The target is the archaeal HTH-type transcriptional regulator BetI.

Target sequence: MPKVLPEYKEEAKKRIIAAGVEVMSEKGYSQTTMEDIAANLGVSKGALYLYFKSKEDLIVESAKNMQSHLSQLRRMQVDASPERSPLDVWIEIMDNFLPFDPKINALYFELVAITERNPEINKISAKNLGEEIEMIEHEIASQQQKGQICTDADPRTIAVAMISIFNGLRLMNVLGVDRNEIRKRWIEMGQIMLGIKD

Starting nanobody, numbered sequentially along the chain: DVQLVESGGGLVQPGGSLRLSCAASGFISSNELIGWFRQAPGKEREFIGTILDPLSGTWYAVSEKGRFTISRDNSKNTLYLQMNSLRPEDTAVYYCARVSSENKKNLKLYWGQGTLVTVSS

Predicted structure:
Amino acid sequence: MPKVLPEYKEEAKKRIIAAGVEVMSEKGYSQTTMEDIAANLGVSKGALYLYFKSKEDLIVESAKNMQSHLSQLRRMQVDASPERSPLDVWIEIMDNFLPFDPKINALYFELVAITERNPEINKISAKNLGEEIEMIEHEIASQQQKGQICTDADPRTIAVAMISIFNGLRLMNVLGVDRNEIRKRWIEMGQIMLGIKD
Amino acid sequence: DVQLVESGGGLVQPGGSLRLSCAASGFISSNELIGWFRQAPGKEREFIGTILDPLSGTWYAVSEKGRFTISRDNSKNTLYLQMNSLRPEDTAVYYCARVSSENKKNLKLYWGQGTLVTVSS
């Protein structure tokens, strides 16, 4: 029996995007069709086209959803100033944002590669990156001002370095480095970057 | 106009558990985040966590280290905070807040009234 999509448009779009990511992680972006996504959901292709005209439109909407959620998360974090250890903050980034699934991480790099050919995806992705940098930058600056870390480096430089290291470790996951090694190196790099022992 | 009401607070022994509820009085889009916060006396407000998407997972501040779990019941329009292994330092007023997306250029937080949790012998 075909499944019915949720009545609310935004819930339906989220389910379609999740199915799209699942199929794309298995088959790759270029090999995935809208029919494959509909089959994964158990809905008709026609039902899918009510929400997205193409897999590219699906990716655009996914990027916009991420932008919205990162903005909201940042807004929540700006209104809170917990006394968190600097290393706890560093760990939060990996534990909340890195999937330890080589197929998902490989899809991430494939999608990054196509952004050059799609200006709308490129613009949204750049905004998402900027907001991520600002979130980390503000946290590092706060920890410096409170004397919680032993570095006077530019907080923005640290933020960019953290994101760069994070994506390098994502690549390591794609190339077969296991989860425990990746997490261990992330923590150790945080200790070095922030001037923290233990 | 959506209003958030926290409940489930009270006095609990150290090591005990509580489940807080955040009920919304109107429709909240699945794209609008609701987060849990707390404020201990004389301290700054602390972000505890939020659900990003029922399929995508939850953001948690590391300081709670697996003691707290956030869940959502969309059929009841309710967000939950399960707190285990409570300590005296968890004593605080617990708030939920939503981000209104009515103005995408000026995101605003809308707060509940809060529910007091006291952890004491």

All structures and outcomes here are computed predictions, and none comes from an experiment.

Would you expect the binder edits T58S and V99W to loosen its hold on the target? T58 in CDR2 grazes target N96, while V99 in CDR3 rests against target Q72 and M76.

Prediction: Yes, it loosens greatly, and the starting design remains the current lead. No reliable binding arrangement emerges. Tryptophan may be too large for the valine's place, though T58S could contribute.

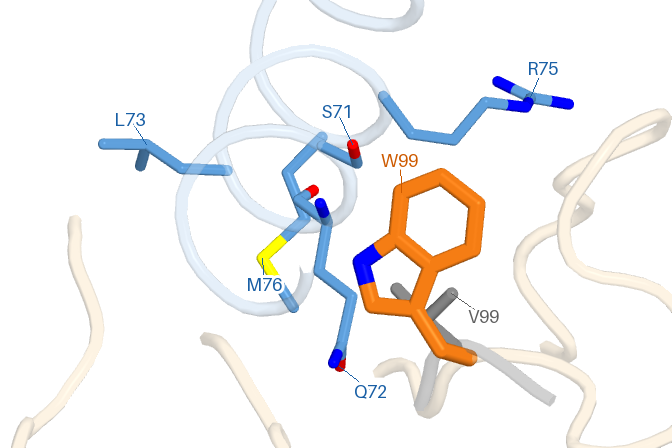
V99W laid onto the earlier pose near target S71, Q72, L73, R75 and M76, with the old side chain gray, the new one orange and target residues blue. Throughout, dashed lines are the polar contacts of just the one model drawn; the text follows the consensus of the predictions, so the two can differ.

Does a design with S56F and L107S retain, exceed or fall short of the current lead's binding? S56 in CDR2 has no steady partner. L107 in CDR3 lies against target S71, Q72 and R75, with a backbone hydrogen bond to R75.

Prediction: It exceeds it, and both edits carry forward. Binder F56 meets target M66, and binder V99 gains contact with target R75, which the new serine only brushes. Covering a methionine with an aromatic ring plausibly outweighs the lost leucine contacts, but neither edit is tested alone.

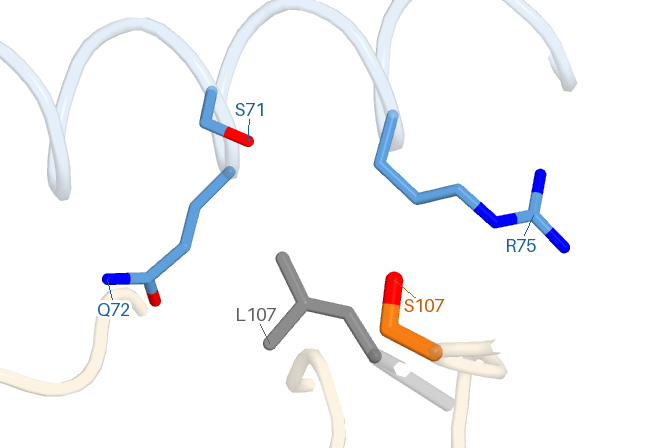
L107S beside target S71, Q72 and R75.

Do G35Y and W59H raise, lower or preserve binding? G35 in CDR1 just reaches target M76. W59 in CDR2 nestles among target L73, E92, I93, N96 and F97 and hydrogen-bonds to E92.

Prediction: They lower it sharply, leaving no convincing pose. Histidine probably cannot fill the tryptophan's partly hydrophobic site, and tyrosine may crowd target M76.

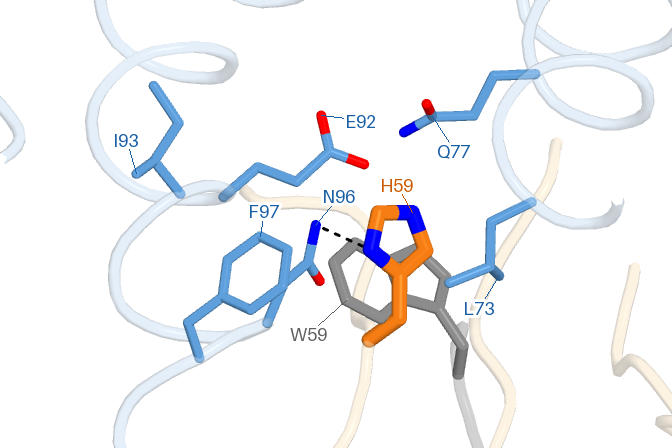
W59H with target L73, Q77, E92, I93, N96 and F97.

Would you expect F56H and V99Y to weaken the binder's grip? F56 touches target M66, and V99 sits against target Q72, R75 and M76.

Prediction: Yes, it weakens. H56 still meets target M66, while Y99 gives up target Q72 and hydrogen-bonds to D79 and the R75 backbone. Binder S30 stops packing against target K14. The new polar bonds may not repay the loss of snug hydrophobic packing.

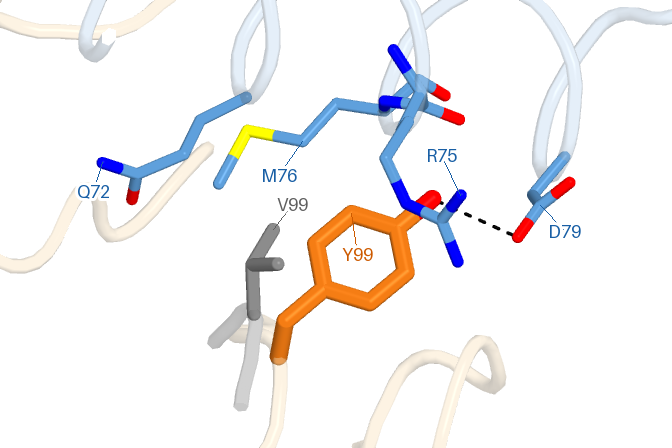
V99Y with target Q72, R75, M76 and D79.

With the CDR1 edits N31T and I34V, does binding match, exceed or fall short of the current lead's? N31 makes backbone hydrogen bonds with target H69 and Q72, and I34 skims target M76.

Prediction: It falls short. T31 keeps those bonds and adds target S68 as a partner, while V34 stays marginal. Binder W59 and N74 also reach target Q77 and E11, respectively. These contacts do not explain the decline.

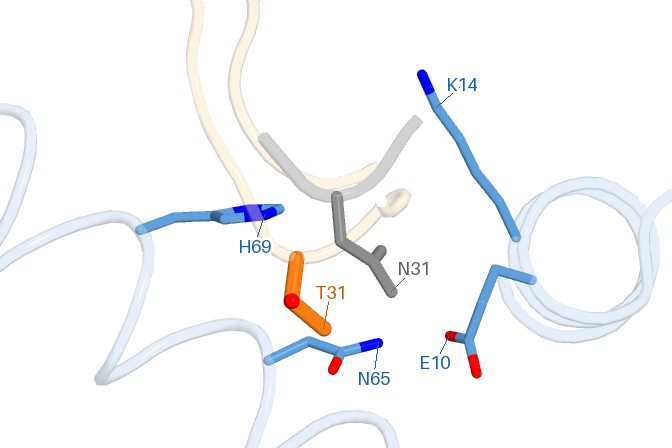
N31T near target E10, K14, N65 and H69.

Is binding raised, lowered or preserved by G35I and S107T? The old residues make only glancing contact, G35 with target M76 and S107 with target R75.

Prediction: It is lowered greatly, and the binder cannot be placed with confidence. Serine to threonine is a modest change, so the likelier cause is a branched isoleucine where glycine needs almost no room.

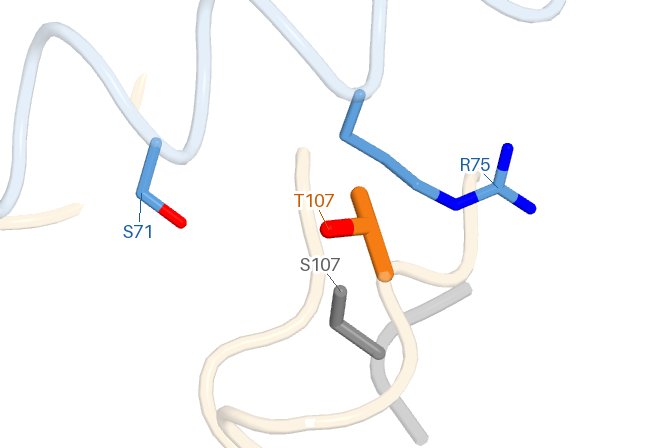
S107T laid onto the earlier pose beside target S71 and R75.

Should the CDR3 edits V99N and L109R loosen the hold? V99 contacts target Q72, R75 and M76, and L109 leans on target M76 and D79.

Prediction: Yes, by a wide margin. R109 forms a salt bridge with target D79 and a hydrogen bond to the R75 backbone, but N99 hardly engages the valine's partners, and binder W59 loses its bond to target E92. Target M76 seems to need nonpolar neighbors more than the interface needs another charge pair.

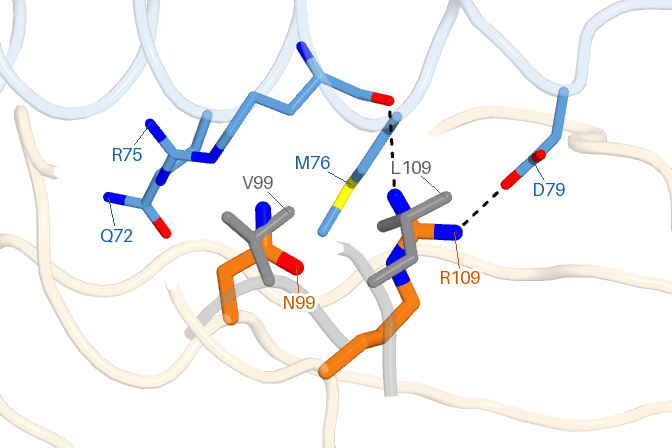
L109R and V99N with target Q72, R75, M76 and D79.

Does a design carrying I28V and G35P keep, surpass or fall below the current lead's binding? I28 in CDR1 has no lasting target contact, and G35 lies at the edge of target M76.

Prediction: It falls far below. V28 remains unengaged, and P35 presses against target M76. In the binder's framework, F47 loses target L73 and Q77, and K65 approaches the similarly charged target R179. Binder L109 also loses target D79. Filling the space beside the glycine may push neighboring contacts apart.

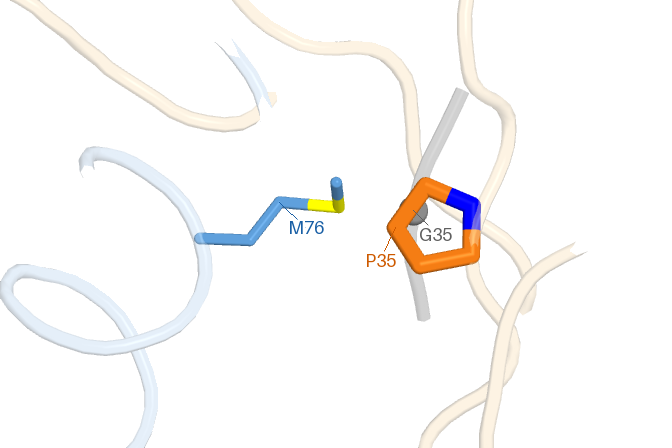
G35P beside target M76.

Will F27H and W59S raise, lower or preserve binding? F27 in CDR1 has no steady partner in the current lead, whereas W59 spans target L73, E92, I93, N96 and F97.

Prediction: They lower it. The binder shifts, with H27 against target E7 and Y8 and S59 only grazing target N96. Binder L52 picks up target F97, among other new contacts, but binder Y60 loses its backbone bond to target N96. The rearrangement probably cannot replace the tryptophan's broad surface.

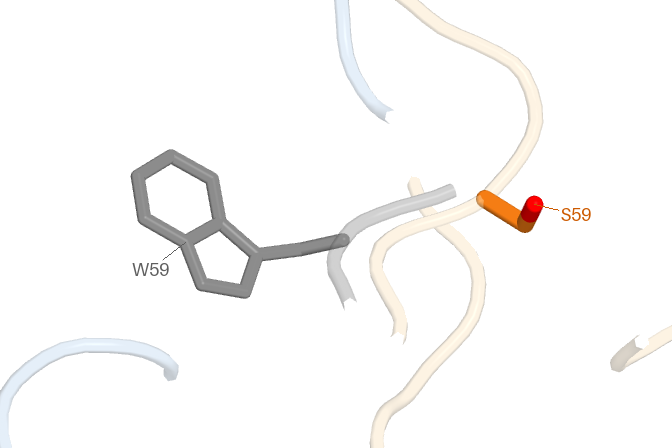
W59S, with the old binder laid onto the new pose and no target residue close enough to draw.

Would you expect the CDR1 edits S29M and L33Q to loosen the hold? S29 brushes target E10. L33 fits against target H69 and Q72, with a backbone hydrogen bond to Q72.

Prediction: Yes, it loosens greatly. M29 finds no stable contact. Q33 touches target Q72 and M76 but leaves H69, and binder positions 31 and 33 lose their backbone bonds to target Q72. Leucine may be what seats this loop against the helix.

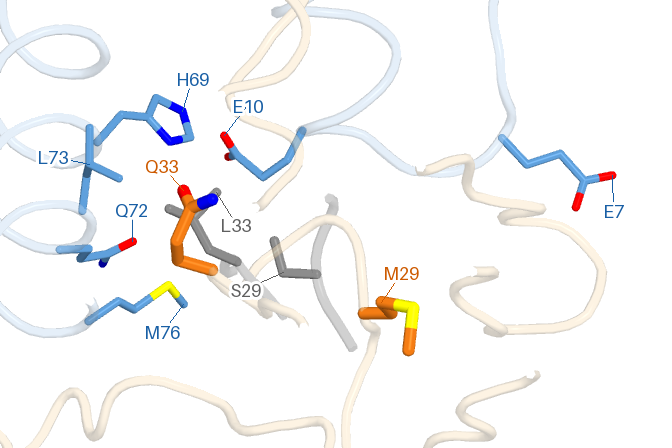
L33Q and S29M with target E7, E10, H69, Q72, L73 and M76.

Does the design with G35Y and S107E retain, exceed or fall short of the current lead's binding? G35 and S107 lightly touch target M76 and R75, respectively.

Prediction: It falls far short, with no dependable pose. Glutamate could in principle pair with target R75, so suspicion rests mainly on the bulk added at binder position 35.

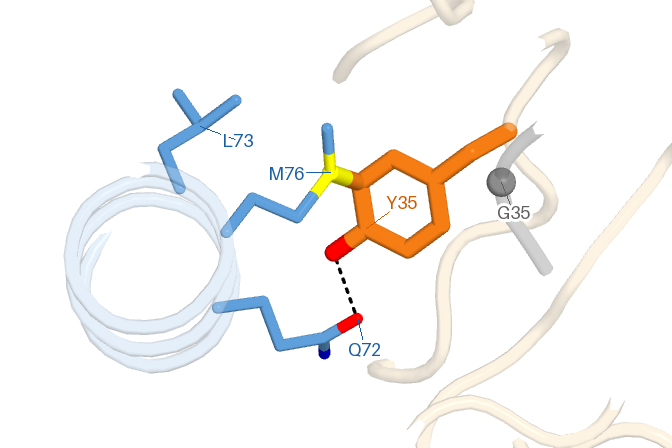
G35Y with target Q72, L73 and M76.

Do T58P and K104R strengthen, weaken or preserve binding? T58 just reaches target N96, and K104 in CDR3 makes no consistent contact.

Prediction: They strengthen it, and this design becomes the current lead. P58 still only grazes target N96, while R104 makes a backbone hydrogen bond with target R75. Binder F27 and N74 gain target P6 and E11, respectively, although binder K65 nears the positive target R183. Proline may stiffen the backbone beside binder W59, and the new bond may steady CDR3, but their shares cannot be separated.

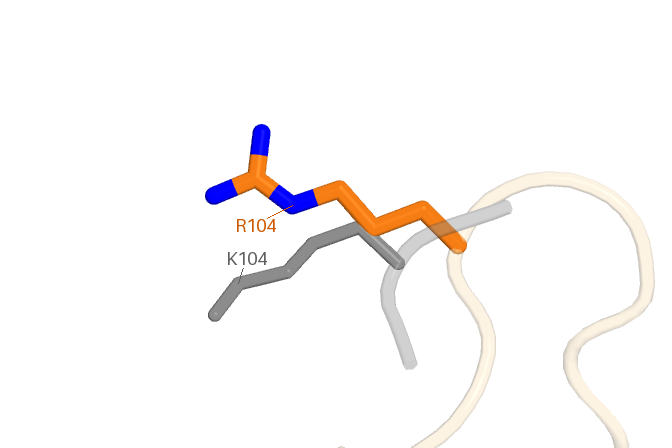
K104R, with the old binder laid onto the new pose and no target residue near enough to show.

Would L33P and R104T loosen the binder's grip? L33 now lies against target H69, Q72 and L73, with its backbone bond to Q72, and R104 bonds to target R75.

Prediction: Yes, severely. P33 touches target Q72 and M76 but loses H69, L73 and the backbone bond, and T104 scarcely reaches target R75. Contacts elsewhere are both gained and lost. Proline lacks leucine's reach and a backbone NH, which may unseat CDR1, though R104T could also cost binding.

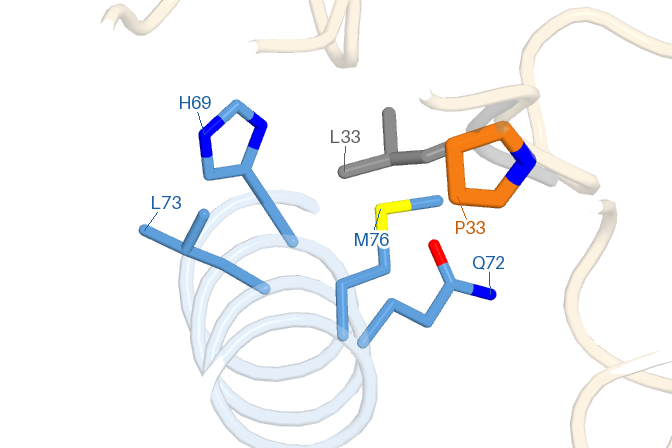
L33P with target H69, Q72, L73 and M76.

With N31T and S107L, does the design retain, exceed or fall short of the current lead's binding? N31 has backbone bonds to target H69 and Q72, and S107 now rests on target R75.

Prediction: It roughly retains it, and the current lead stays. T31 keeps the backbone bonds. L107 recovers its packing with target S71, Q72 and R75 and its backbone bond to R75, while binder V99 and R104 lose their interactions with that arginine. The CDR3 residues appear to trade contacts for little net gain.

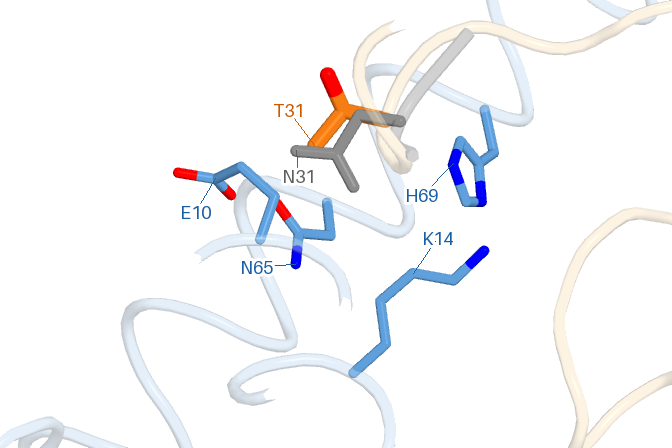
N31T alongside target E10, K14, N65 and H69.

Do E32N and P54R raise, lower or preserve binding? E32 in CDR1 skims target Q72, and P54 in CDR2 sits against target A18.

Prediction: They raise it, and both edits join the current lead. N32 stays peripheral. R54 forms a salt bridge with target E11 and lies along K14, despite the like charge of nearby target R15. Binder N31 gains a hydrogen bond to target K14. The salt bridge is a plausible cause, although removing the charge at binder position 32 may also help.

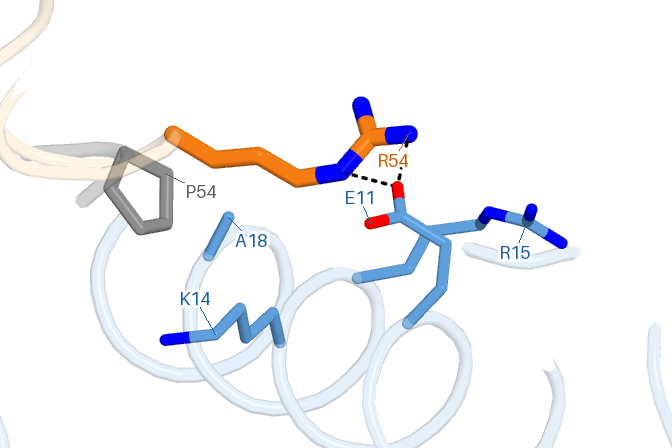
P54R with target E11, K14, R15 and A18.

Would you expect L33Q and G35I to loosen the hold? L33 contacts target H69, Q72 and L73, and G35 only borders target M76.

Prediction: Yes, it loosens greatly, and no trustworthy pose is found. The edits probably combine a poorly seated CDR1 with crowding near target M76.

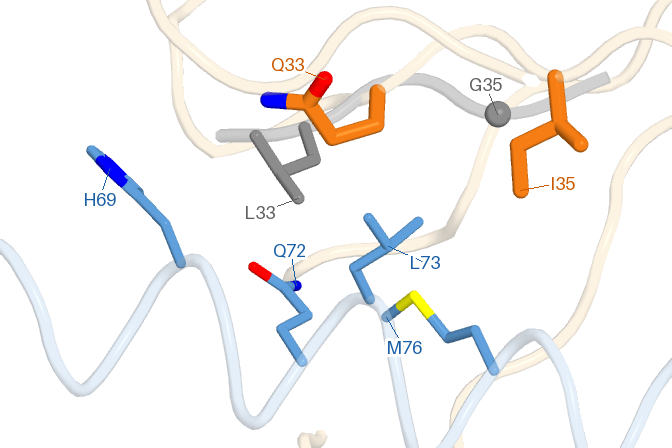
L33Q and G35I with target H69, Q72, L73 and M76.

The best design overall carries E32N, P54R, S56F, T58P, K104R and L107S. It is predicted to bind far better than the starting nanobody, with a confidently modelled interface.

Final sequence: DVQLVESGGGLVQPGGSLRLSCAASGFISSNNLIGWFRQAPGKEREFIGTILDRLFGPWYAVSEKGRFTISRDNSKNTLYLQMNSLRPEDTAVYYCARVSSENRKNSKLYWGQGTLVTVSS

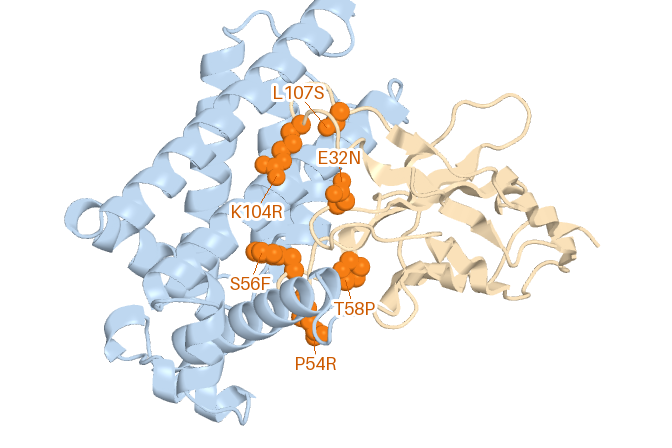
The final complex, with the target pale blue, the binder pale orange and side chains that differ from the start as orange spheres.

The predictions favor a binder that covers the target's H69 to M76 stretch with well-fitted hydrophobic side chains: L33, V99 and L109 in the loops, supported by framework F37 and F47. They also favor the large aromatic W59 across target L73, E92, I93, N96 and F97, and CDR1 backbone hydrogen bonds to target Q72.

Around this core, the favored designs add an aromatic F56 against target M66 and F97, a long, positive R54 paired with target E11, and P58 together with R104. Binder position 107 appears to accept serine or leucine. Because the edits come in pairs, each single-residue preference is an inference.

The predictions disfavor replacing binder G35 with anything bulky, shrinking W59, putting glutamine or proline at position 33, and making position 99 aromatic or polar. New hydrogen bonds and salt bridges are not expected to help when they cost the hydrophobic packing around target L73 and M76.